The nanobody covered a mostly helical patch on a bacterial PIN domain-containing protein, where aliphatic side chains lay beside acidic residues and a proline-containing loop.

Target sequence: MKVVFDSNILIAALLFPGGRAEAAVANILDGVDDLLISRPIIQEVLSVLATKFSRDKEEFSRVAVVLGEMGELVEPSRRLSVFRDEPDNRILECAVEGEAEAIVTGDKTMLAVGEYEGIRLITLADYLGKPRGGKKRRP

Starting nanobody: QWQLVESGGGLVQAGGSLRLSCTASGFISRSTAAGWYRQTAGNEREWVAFISILGFPNYADSVKGRFTISRDNAKNTVYLQMNSLKPEDTAVYYCAAYDYSTGYESWGQGTPVTVSS

Modelled complex:
Amino acid sequence: MKVVFDSNILIAALLFPGGRAEAAVANILDGVDDLLISRPIIQEVLSVLATKFSRDKEEFSRVAVVLGEMGELVEPSRRLSVFRDEPDNRILECAVEGEAEAIVTGDKTMLAVGEYEGIRLITLADYLGKPRGGKKRRP
Amino acid sequence: QWQLVESGGGLVQAGGSLRLSCTASGFISRSTAAGWYRQTAGNEREWVAFISILGFPNYADSVKGRFTISRDNAKNTVYLQMNSLKPEDTAVYYCAAYDYSTGYESWGQGTPVTVSS
Repeated sequence: MKVVFDSNILIAALLFPGGRAEAAVANILDGVDDLLISRPIIQEVLSVLATKFSRDKEEFSRVAVVLGEMGELVEPSRRLSVFRDEPDNRILECAVEGEAEAIVTGDKTMLAVGEYEGIRLITLADYLGKPRGGKKRRP
Repeated sequence: QWQLVESGGGLVQAGGSLRLSCTASGFISRSTAAGWYRQTAGNEREWVAFISILGFPNYADSVKGRFTISRDNAKNTVYLQMNSLKPEDTAVYYCAAYDYSTGYESWGQGTPVTVSS
């Protein structure tokens, strides 16, 4: 499945052990799902790391490289204004351009939309509850 | 199924350094997270350092700037470089790993570290 992750999911997977965000990223690393990502999403992640977590410049470069290599880099051609919070619009633009099947988010405003142009907006719990692409689940 | 084997603990003077190693005895997937914890007598186990499945280190405030976690995937090994050691770093150090591809969690048996003043 082609998916976009909310910036907060990527941030949590970088910073916090043992959570659902890390489990979601594991699906990408294991080739279960394909991540779509964009430069604005990467920039939002770096901005939060800089302002809230005091990370150094070498870490920012490494984060950008890892995120870009983990996913397929999409360059949106449309500018959307669906949401008041502009980073949410950048997430939607990535999903539209990359023809994602889903956006995974905890944002209530995004979840209230439910679906946009055939793209489902779903919770992290719903995403992790889905069967892995026809493969049997491991115990 | 795979086991974690810790090494590198011992006795060291304050201000000294030790390097702990944690090696897995079997296959480790890309989606394996690992960390170091420590425990002193009479206290709960304390998180020390974590390296995410994306390879990013995070540290407890008490060790930031002194300890460095790293990972060598080719050797199935996670390291904890401990510099500028203090007597309060004296503990049994445990390696733990979680493999998201299998759901299995494993802990090492611990390696004692003693920092004398």

All structures and outcomes here were computed, and none was measured in a lab. Numbering is sequential along each chain and follows no antibody scheme.

At the start, CDR2 laid I53, L54 and F56 across a hydrophobic surface that included target L14, V25, L29 and V66. Binder I53, through its backbone, and Y100 in CDR3 both hydrogen-bonded to target E22, while S31 in CDR1 bonded to target D30.

## Mutant 1: G55D, T102Y

The predicted consequence of G55D and T102Y was preserved binding. In CDR2, G55 had grazed target R62, whereas the aspartate found no steady partner. In CDR3, Y102 reached target R137, R138 and P139, where threonine had made no stable contact. These residues end the target chain and may be too mobile to offer much grip. The parent sequence, meaning the best design so far, stayed unchanged.

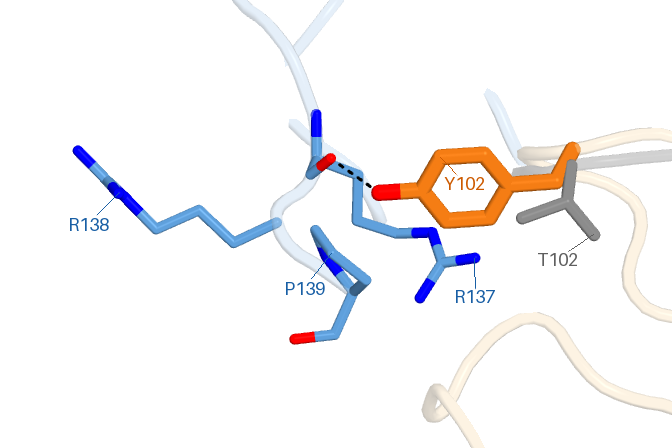
T102Y beside target R137, R138 and P139, with the old side chain gray, the new one orange and target residues blue. The close-ups each come from a single predicted structure, whose polar contacts are dashed; the text follows the consensus of the predictions, so the two can differ.

## Mutant 2: S52L, L54V, Y100R

With S52L, L54V and Y100R, modelled binding deteriorated sharply. Binder S52 had skimmed target A13, L14 and E22, L54 had filled the hydrophobic patch, and Y100 had lain against target E22, A23 and A26. No reliable pose emerged, so the damage could not be assigned to one swap.

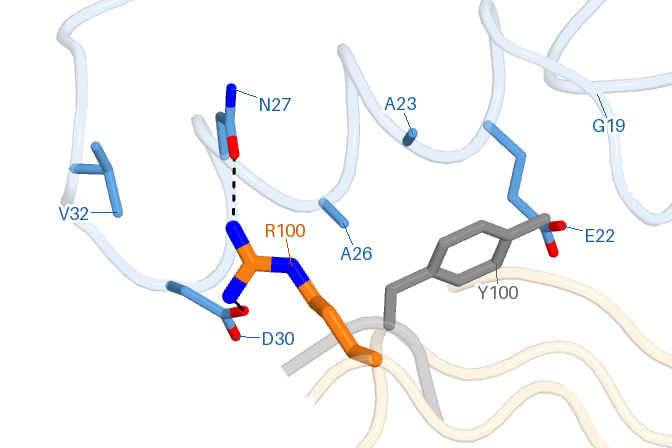
Y100R with target E22, A23, A26 and their neighbours.

## Mutant 3: L54Y

Comparing L54Y with the parent sequence, the prediction gave the parent a large advantage. The CDR2 leucine had nestled among target L14, V25, L29 and V66, and the mutant could not be placed with confidence. A rigid ring with a polar tip was probably a poor fit for that aliphatic hollow.

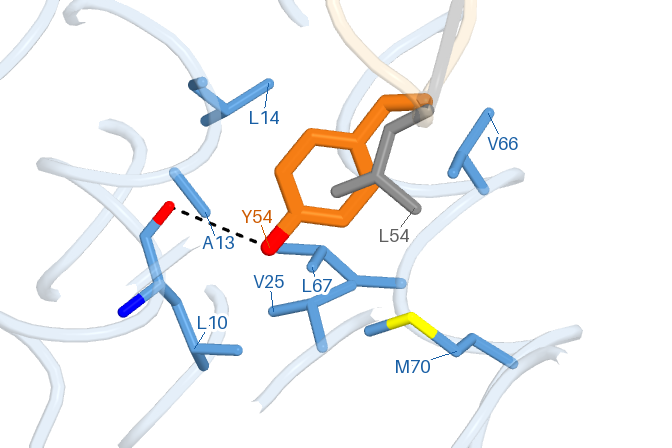
L54Y among target L14, V25, V66 and M70.

## Mutant 4: S52G, P57G

Carrying S52G and P57G, the nanobody was predicted to bind better than the parent sequence. Both CDR2 positions made only light contacts: 52 went from target A13, L14 and E22 to P17 and E22, and 57 from target E59 and R62 to R55. The pose shifted, and binder L54 left target L29. The glycines may have let the loop settle differently, though neither was tested alone. Both were carried forward.

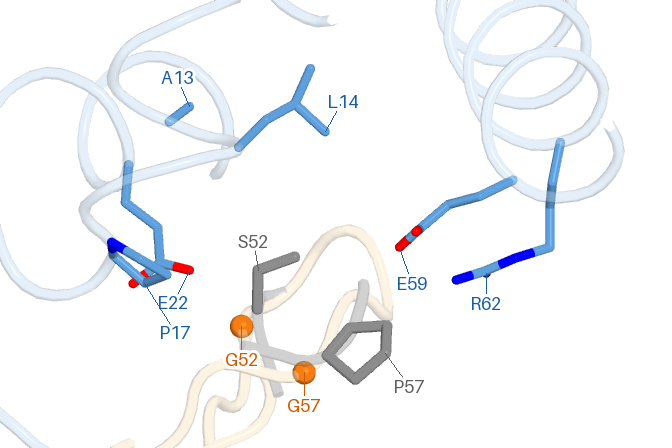
S52G and P57G near target A13, L14, P17, E22, E59 and R62.

## Mutant 5: A33S

For A33S, computed association was on par with the parent sequence. The CDR1 alanine had rested on target P139, while serine just brushed target E22. Binder R30 also lost its hydrogen bond to the target L29 backbone, apparently at little cost. The swap was not kept.

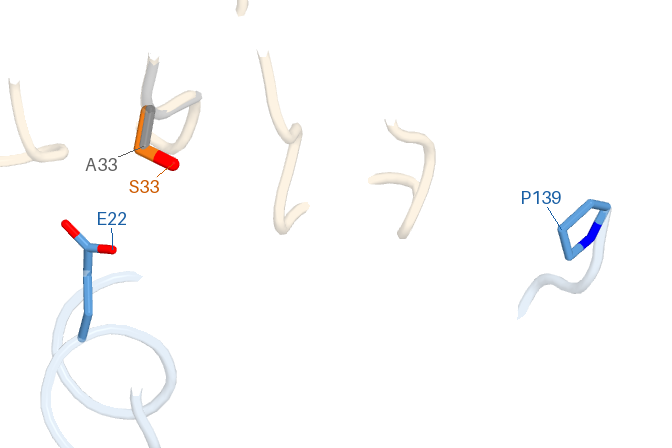
A33S with target E22 and P139.

## Mutant 6: A33G, G55N, N58I

Together, A33G, G55N and N58I strengthened predicted binding. Binder G33 lost touch with target P139, and N55 traded the glycine's backbone hydrogen bond to target R62 for a glancing contact with V66. Binder I58 sat on target P17 as asparagine had, offering a nonpolar partner to the proline ring. Nearby, binder F56 left target R62 and gained L49, F53 and R55. That repacking may explain the gain, but no single swap could be credited. This became the parent sequence.

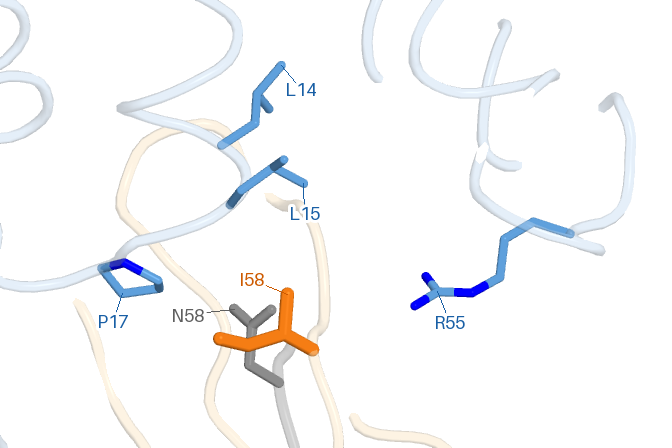
N58I beside target L14, L15, P17 and R55.

## Mutant 7: G52N, I53V, E105D

With G52N, I53V and E105D, expected binding fell far below that of the parent sequence. Binder N52 bonded to the target A13 backbone, the shorter V53 kept its bond to target E22 but lost A26, and position 105 in CDR3 remained out of contact. The pose shifted, and binder Y98 lost hydrogen bonds to target G18 and E22, losses that seemingly outweighed the new bond.

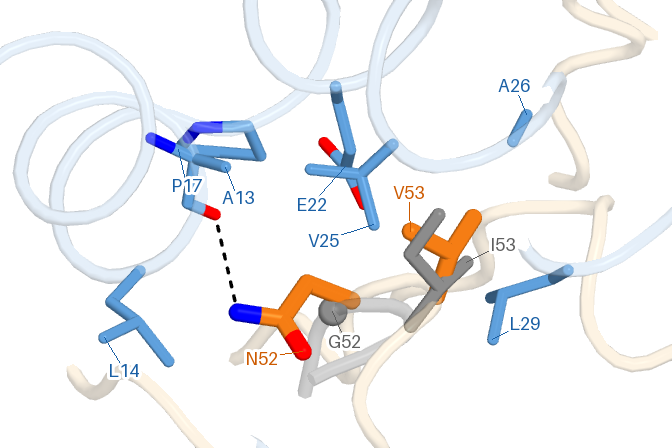
I53V and G52N with target A13, E22, V25, A26 and L29.

## Mutant 8: G57D

Between G57D and the parent sequence, the modelled advantage went heavily to the parent. Binder G57 had made a backbone hydrogen bond to target R55, and with aspartate no trustworthy pose remained. Although an acid beside arginine looks attractive, the loop may have needed a backbone shape or clearance that aspartate could not provide.

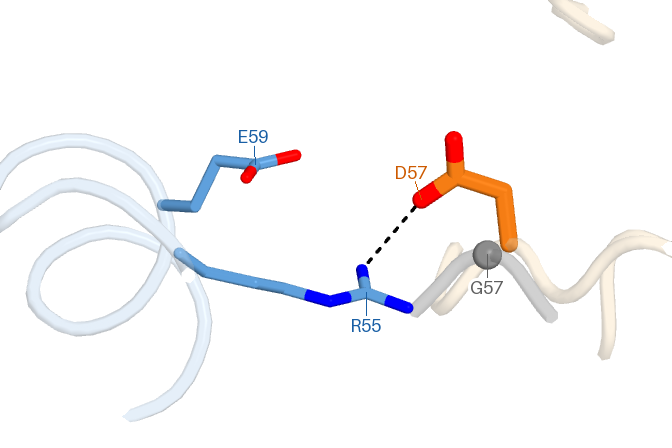
G57D near target R55 and E59.

## Mutant 9: I28L, G52S, I58N

Carrying I28L, G52S and I58N, the nanobody was predicted to bind far worse. Position 28 in CDR1 had no steady contact either way. The other swaps restored starting residues: S52 pressed on target L14, and N58 left target P17 for L15 and the L14 backbone. Binder Y98 again lost its hold on target G18 and E22, suggesting that changes in CDR2 could unseat part of CDR3.

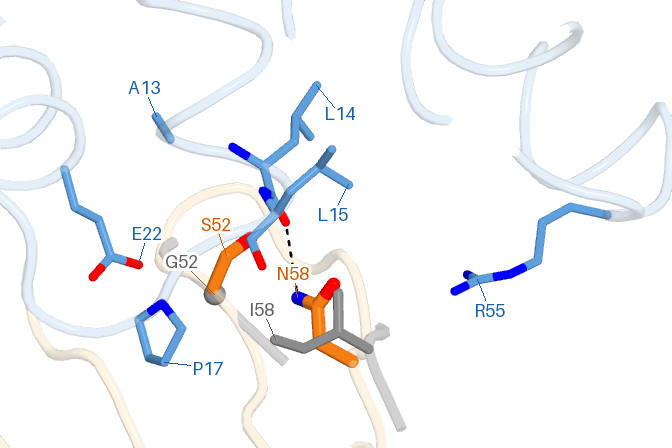
I58N and G52S beside target L14, L15, P17 and E22.

## Mutant 10: F50M, L54V, G103E

With F50M, L54V and G103E, association was strongly disfavored in the prediction. Binder M50 still met target P17, and position 103 in CDR3 stayed clear of the target. Binder L54 had reached target L14, V25, L67 and M70, but valine met only L14 and V66. An underfilled hollow was a plausible cause, though the other swaps may have contributed.

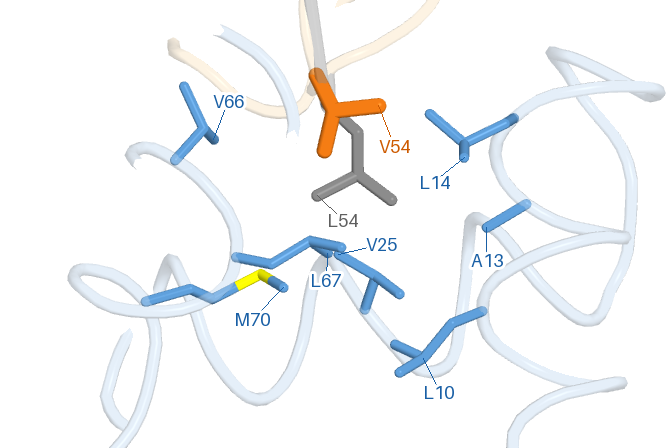
L54V among target L14, V25, V66, L67 and M70.

## Mutant 11: I58W, A96F

I58W and A96F left computed binding about the same. Where isoleucine had met only target P17, tryptophan also covered L14, L15, F53 and R55 and bonded to the L14 backbone. In CDR3, F96 newly reached target P139. However, binder L54 lost target M70 and binder F56 lost target L49 and R55, so packing seemed to be redistributed without net benefit. Neither swap was retained.

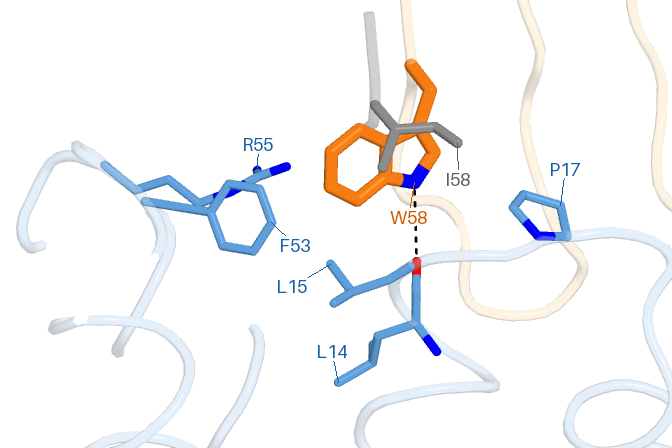
I58W with target L14, L15, P17, F53 and R55.

## Mutant 12: Y100F

On making Y100F, predicted binding deteriorated steeply. The CDR3 tyrosine had lain across target E22, A23 and A26 and hydrogen-bonded to E22. Removing just its hydroxyl left no dependable pose, which pointed to that bond with the carboxylate as an anchor.

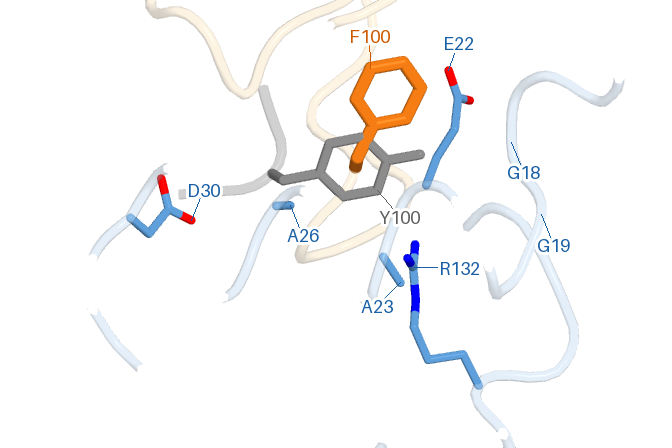
Y100F near target E22, A23 and A26.

## Mutant 13: S31I, F50R, G52Q

Against S31I, F50R and G52Q, the parent sequence held a wide predicted lead. Binder S31 had bonded to target D30, F50 had rested on target P17, and G52 had lain close to target P17 and E22. The mutant could not be reliably docked. A lost hydroxyl, a charge against proline and crowding at 52 were all possible causes.

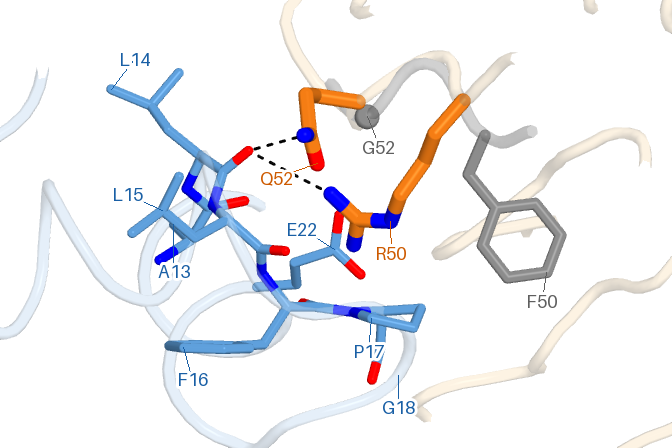
F50R and G52Q beside target A13 through G18 and E22.

## Mutant 14: F50G, G52N

Bearing F50G and G52N, the nanobody was expected to bind much worse than the parent sequence. One swap removed the ring covering target P17, and the other added a polar side chain where glycine had skirted target P17 and E22. No convincing pose emerged, and the two effects could not be separated.

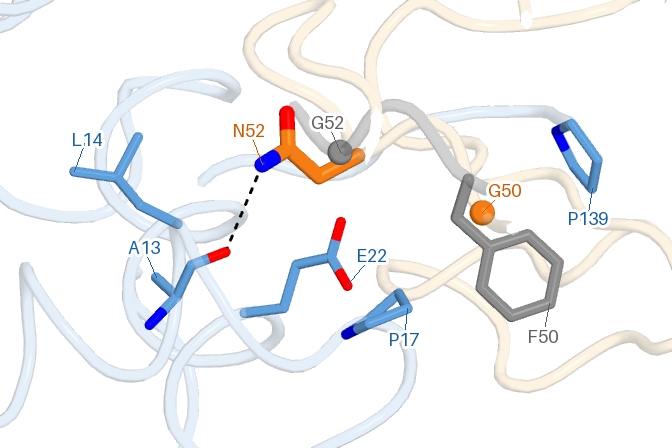
G52N and F50G with target A13, L14, P17 and E22.

## Mutant 15: S31T

For S31T, modelled association was favored over the parent sequence. Threonine kept the CDR1 contact with target A26 and added L29, presumably through its extra methyl group. It gave up serine's hydrogen bond to target D30, but binder S101 took over that partner, and binder L54 gained target A13. The swap joined the parent sequence.

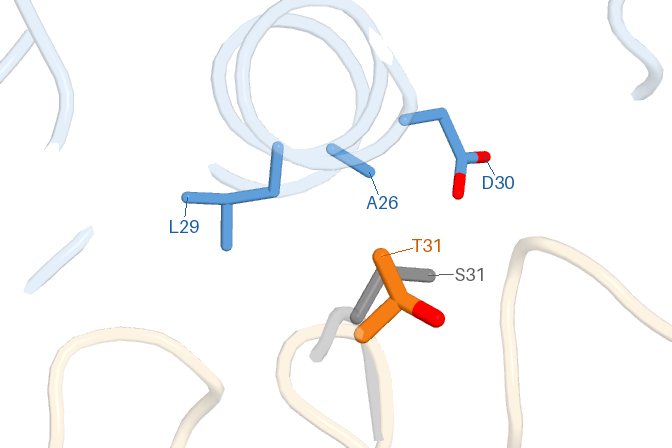
S31T beside target A26, L29 and D30.

## Mutant 16: G52N, S101A, G103E

The predicted consequence of G52N, S101A and G103E was greatly weakened binding. Binder N52 bonded to the target L14 backbone, A101 lost the bond to target D30, and E103, at a previously free position, merely grazed the target's tail. As the pose shifted, binder L54 lost target A13 and M70, and binder F56 lost target F53. Both a displaced CDR2 and the missing hydroxyl could have mattered.

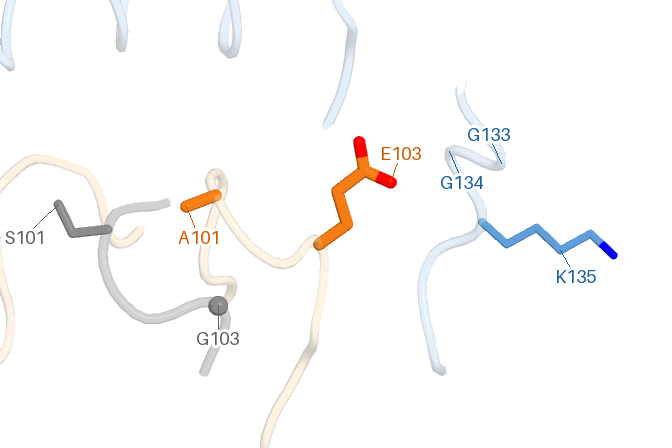
G103E and S101A near target G133, G134 and K135, with the old binder laid onto the new pose.

## Mutant 17: I53N

With I53N, computed binding dropped far below that of the parent sequence. The CDR2 isoleucine had spanned target E22, V25, A26 and L29 while its backbone bonded to E22. Asparagine gave no credible pose, probably because an amide was a poor match for this largely nonpolar helix face.

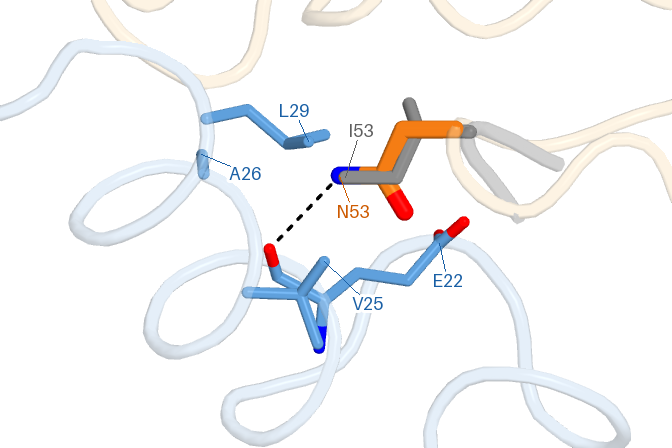
I53N with target E22, V25, A26 and L29.

## Mutant 18: L54F, Y100M

Set against L54F and Y100M, the parent sequence had a large predicted advantage. Binder L54 had fitted among target A13, L14, V25 and M70, and binder Y100 had bonded to target E22. The mutant had no reliable pose. Either swap could have been responsible, given the earlier results for a ring at 54 and a missing hydroxyl at 100.

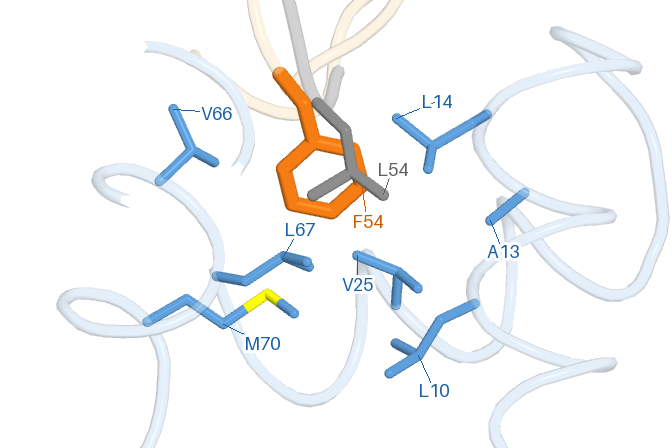
L54F among target A13, L14, V25 and M70, with the mutant laid onto the earlier design's pose.

## The best design

Mutant 15 was the best overall, carrying S31T, A33G, S52G, G55N, P57G and N58I. It was predicted to bind far better than the starting nanobody, with a confidently modelled interface.

Final sequence: QWQLVESGGGLVQAGGSLRLSCTASGFISRTTGAGWYRQTAGNEREWVAFIGILNFGIYADSVKGRFTISRDNAKNTVYLQMNSLKPEDTAVYYCAAYDYSTGYESWGQGTPVTVSS

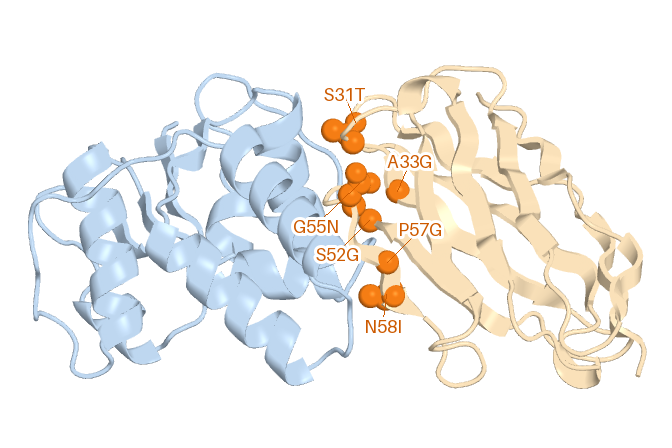
The whole final complex, with the target pale blue, the binder pale orange and side chains that differ from the start as orange spheres.

## What this target wants

The predictions favored a hydrophobic CDR2 core: I53 on the helix bearing target V25 and A26, L54 in the hollow by target L14 and M70, and F56 against target L49, F53 and V63. Beside it, they favored hydrogen bonds to target E22 from binder Y100, Y98 and the I53 backbone. Threonine suited binder position 31, with S101 serving target D30. Binder F50 and I58 covered target P17, and tryptophan was tolerated at 58 in a double mutant. The best designs had glycine at both 52 and 57.

The clearest swaps to avoid were I53N, L54Y, G57D and Y100F, each sharply disfavored alone. Putting a side chain back at 52, replacing F50 or shortening L54 also accompanied large predicted losses, though only alongside other swaps. New contacts with the target's tail brought no evident gain, and the predictions favored keeping the hydrophobic core seated and target E22 hydrogen-bonded.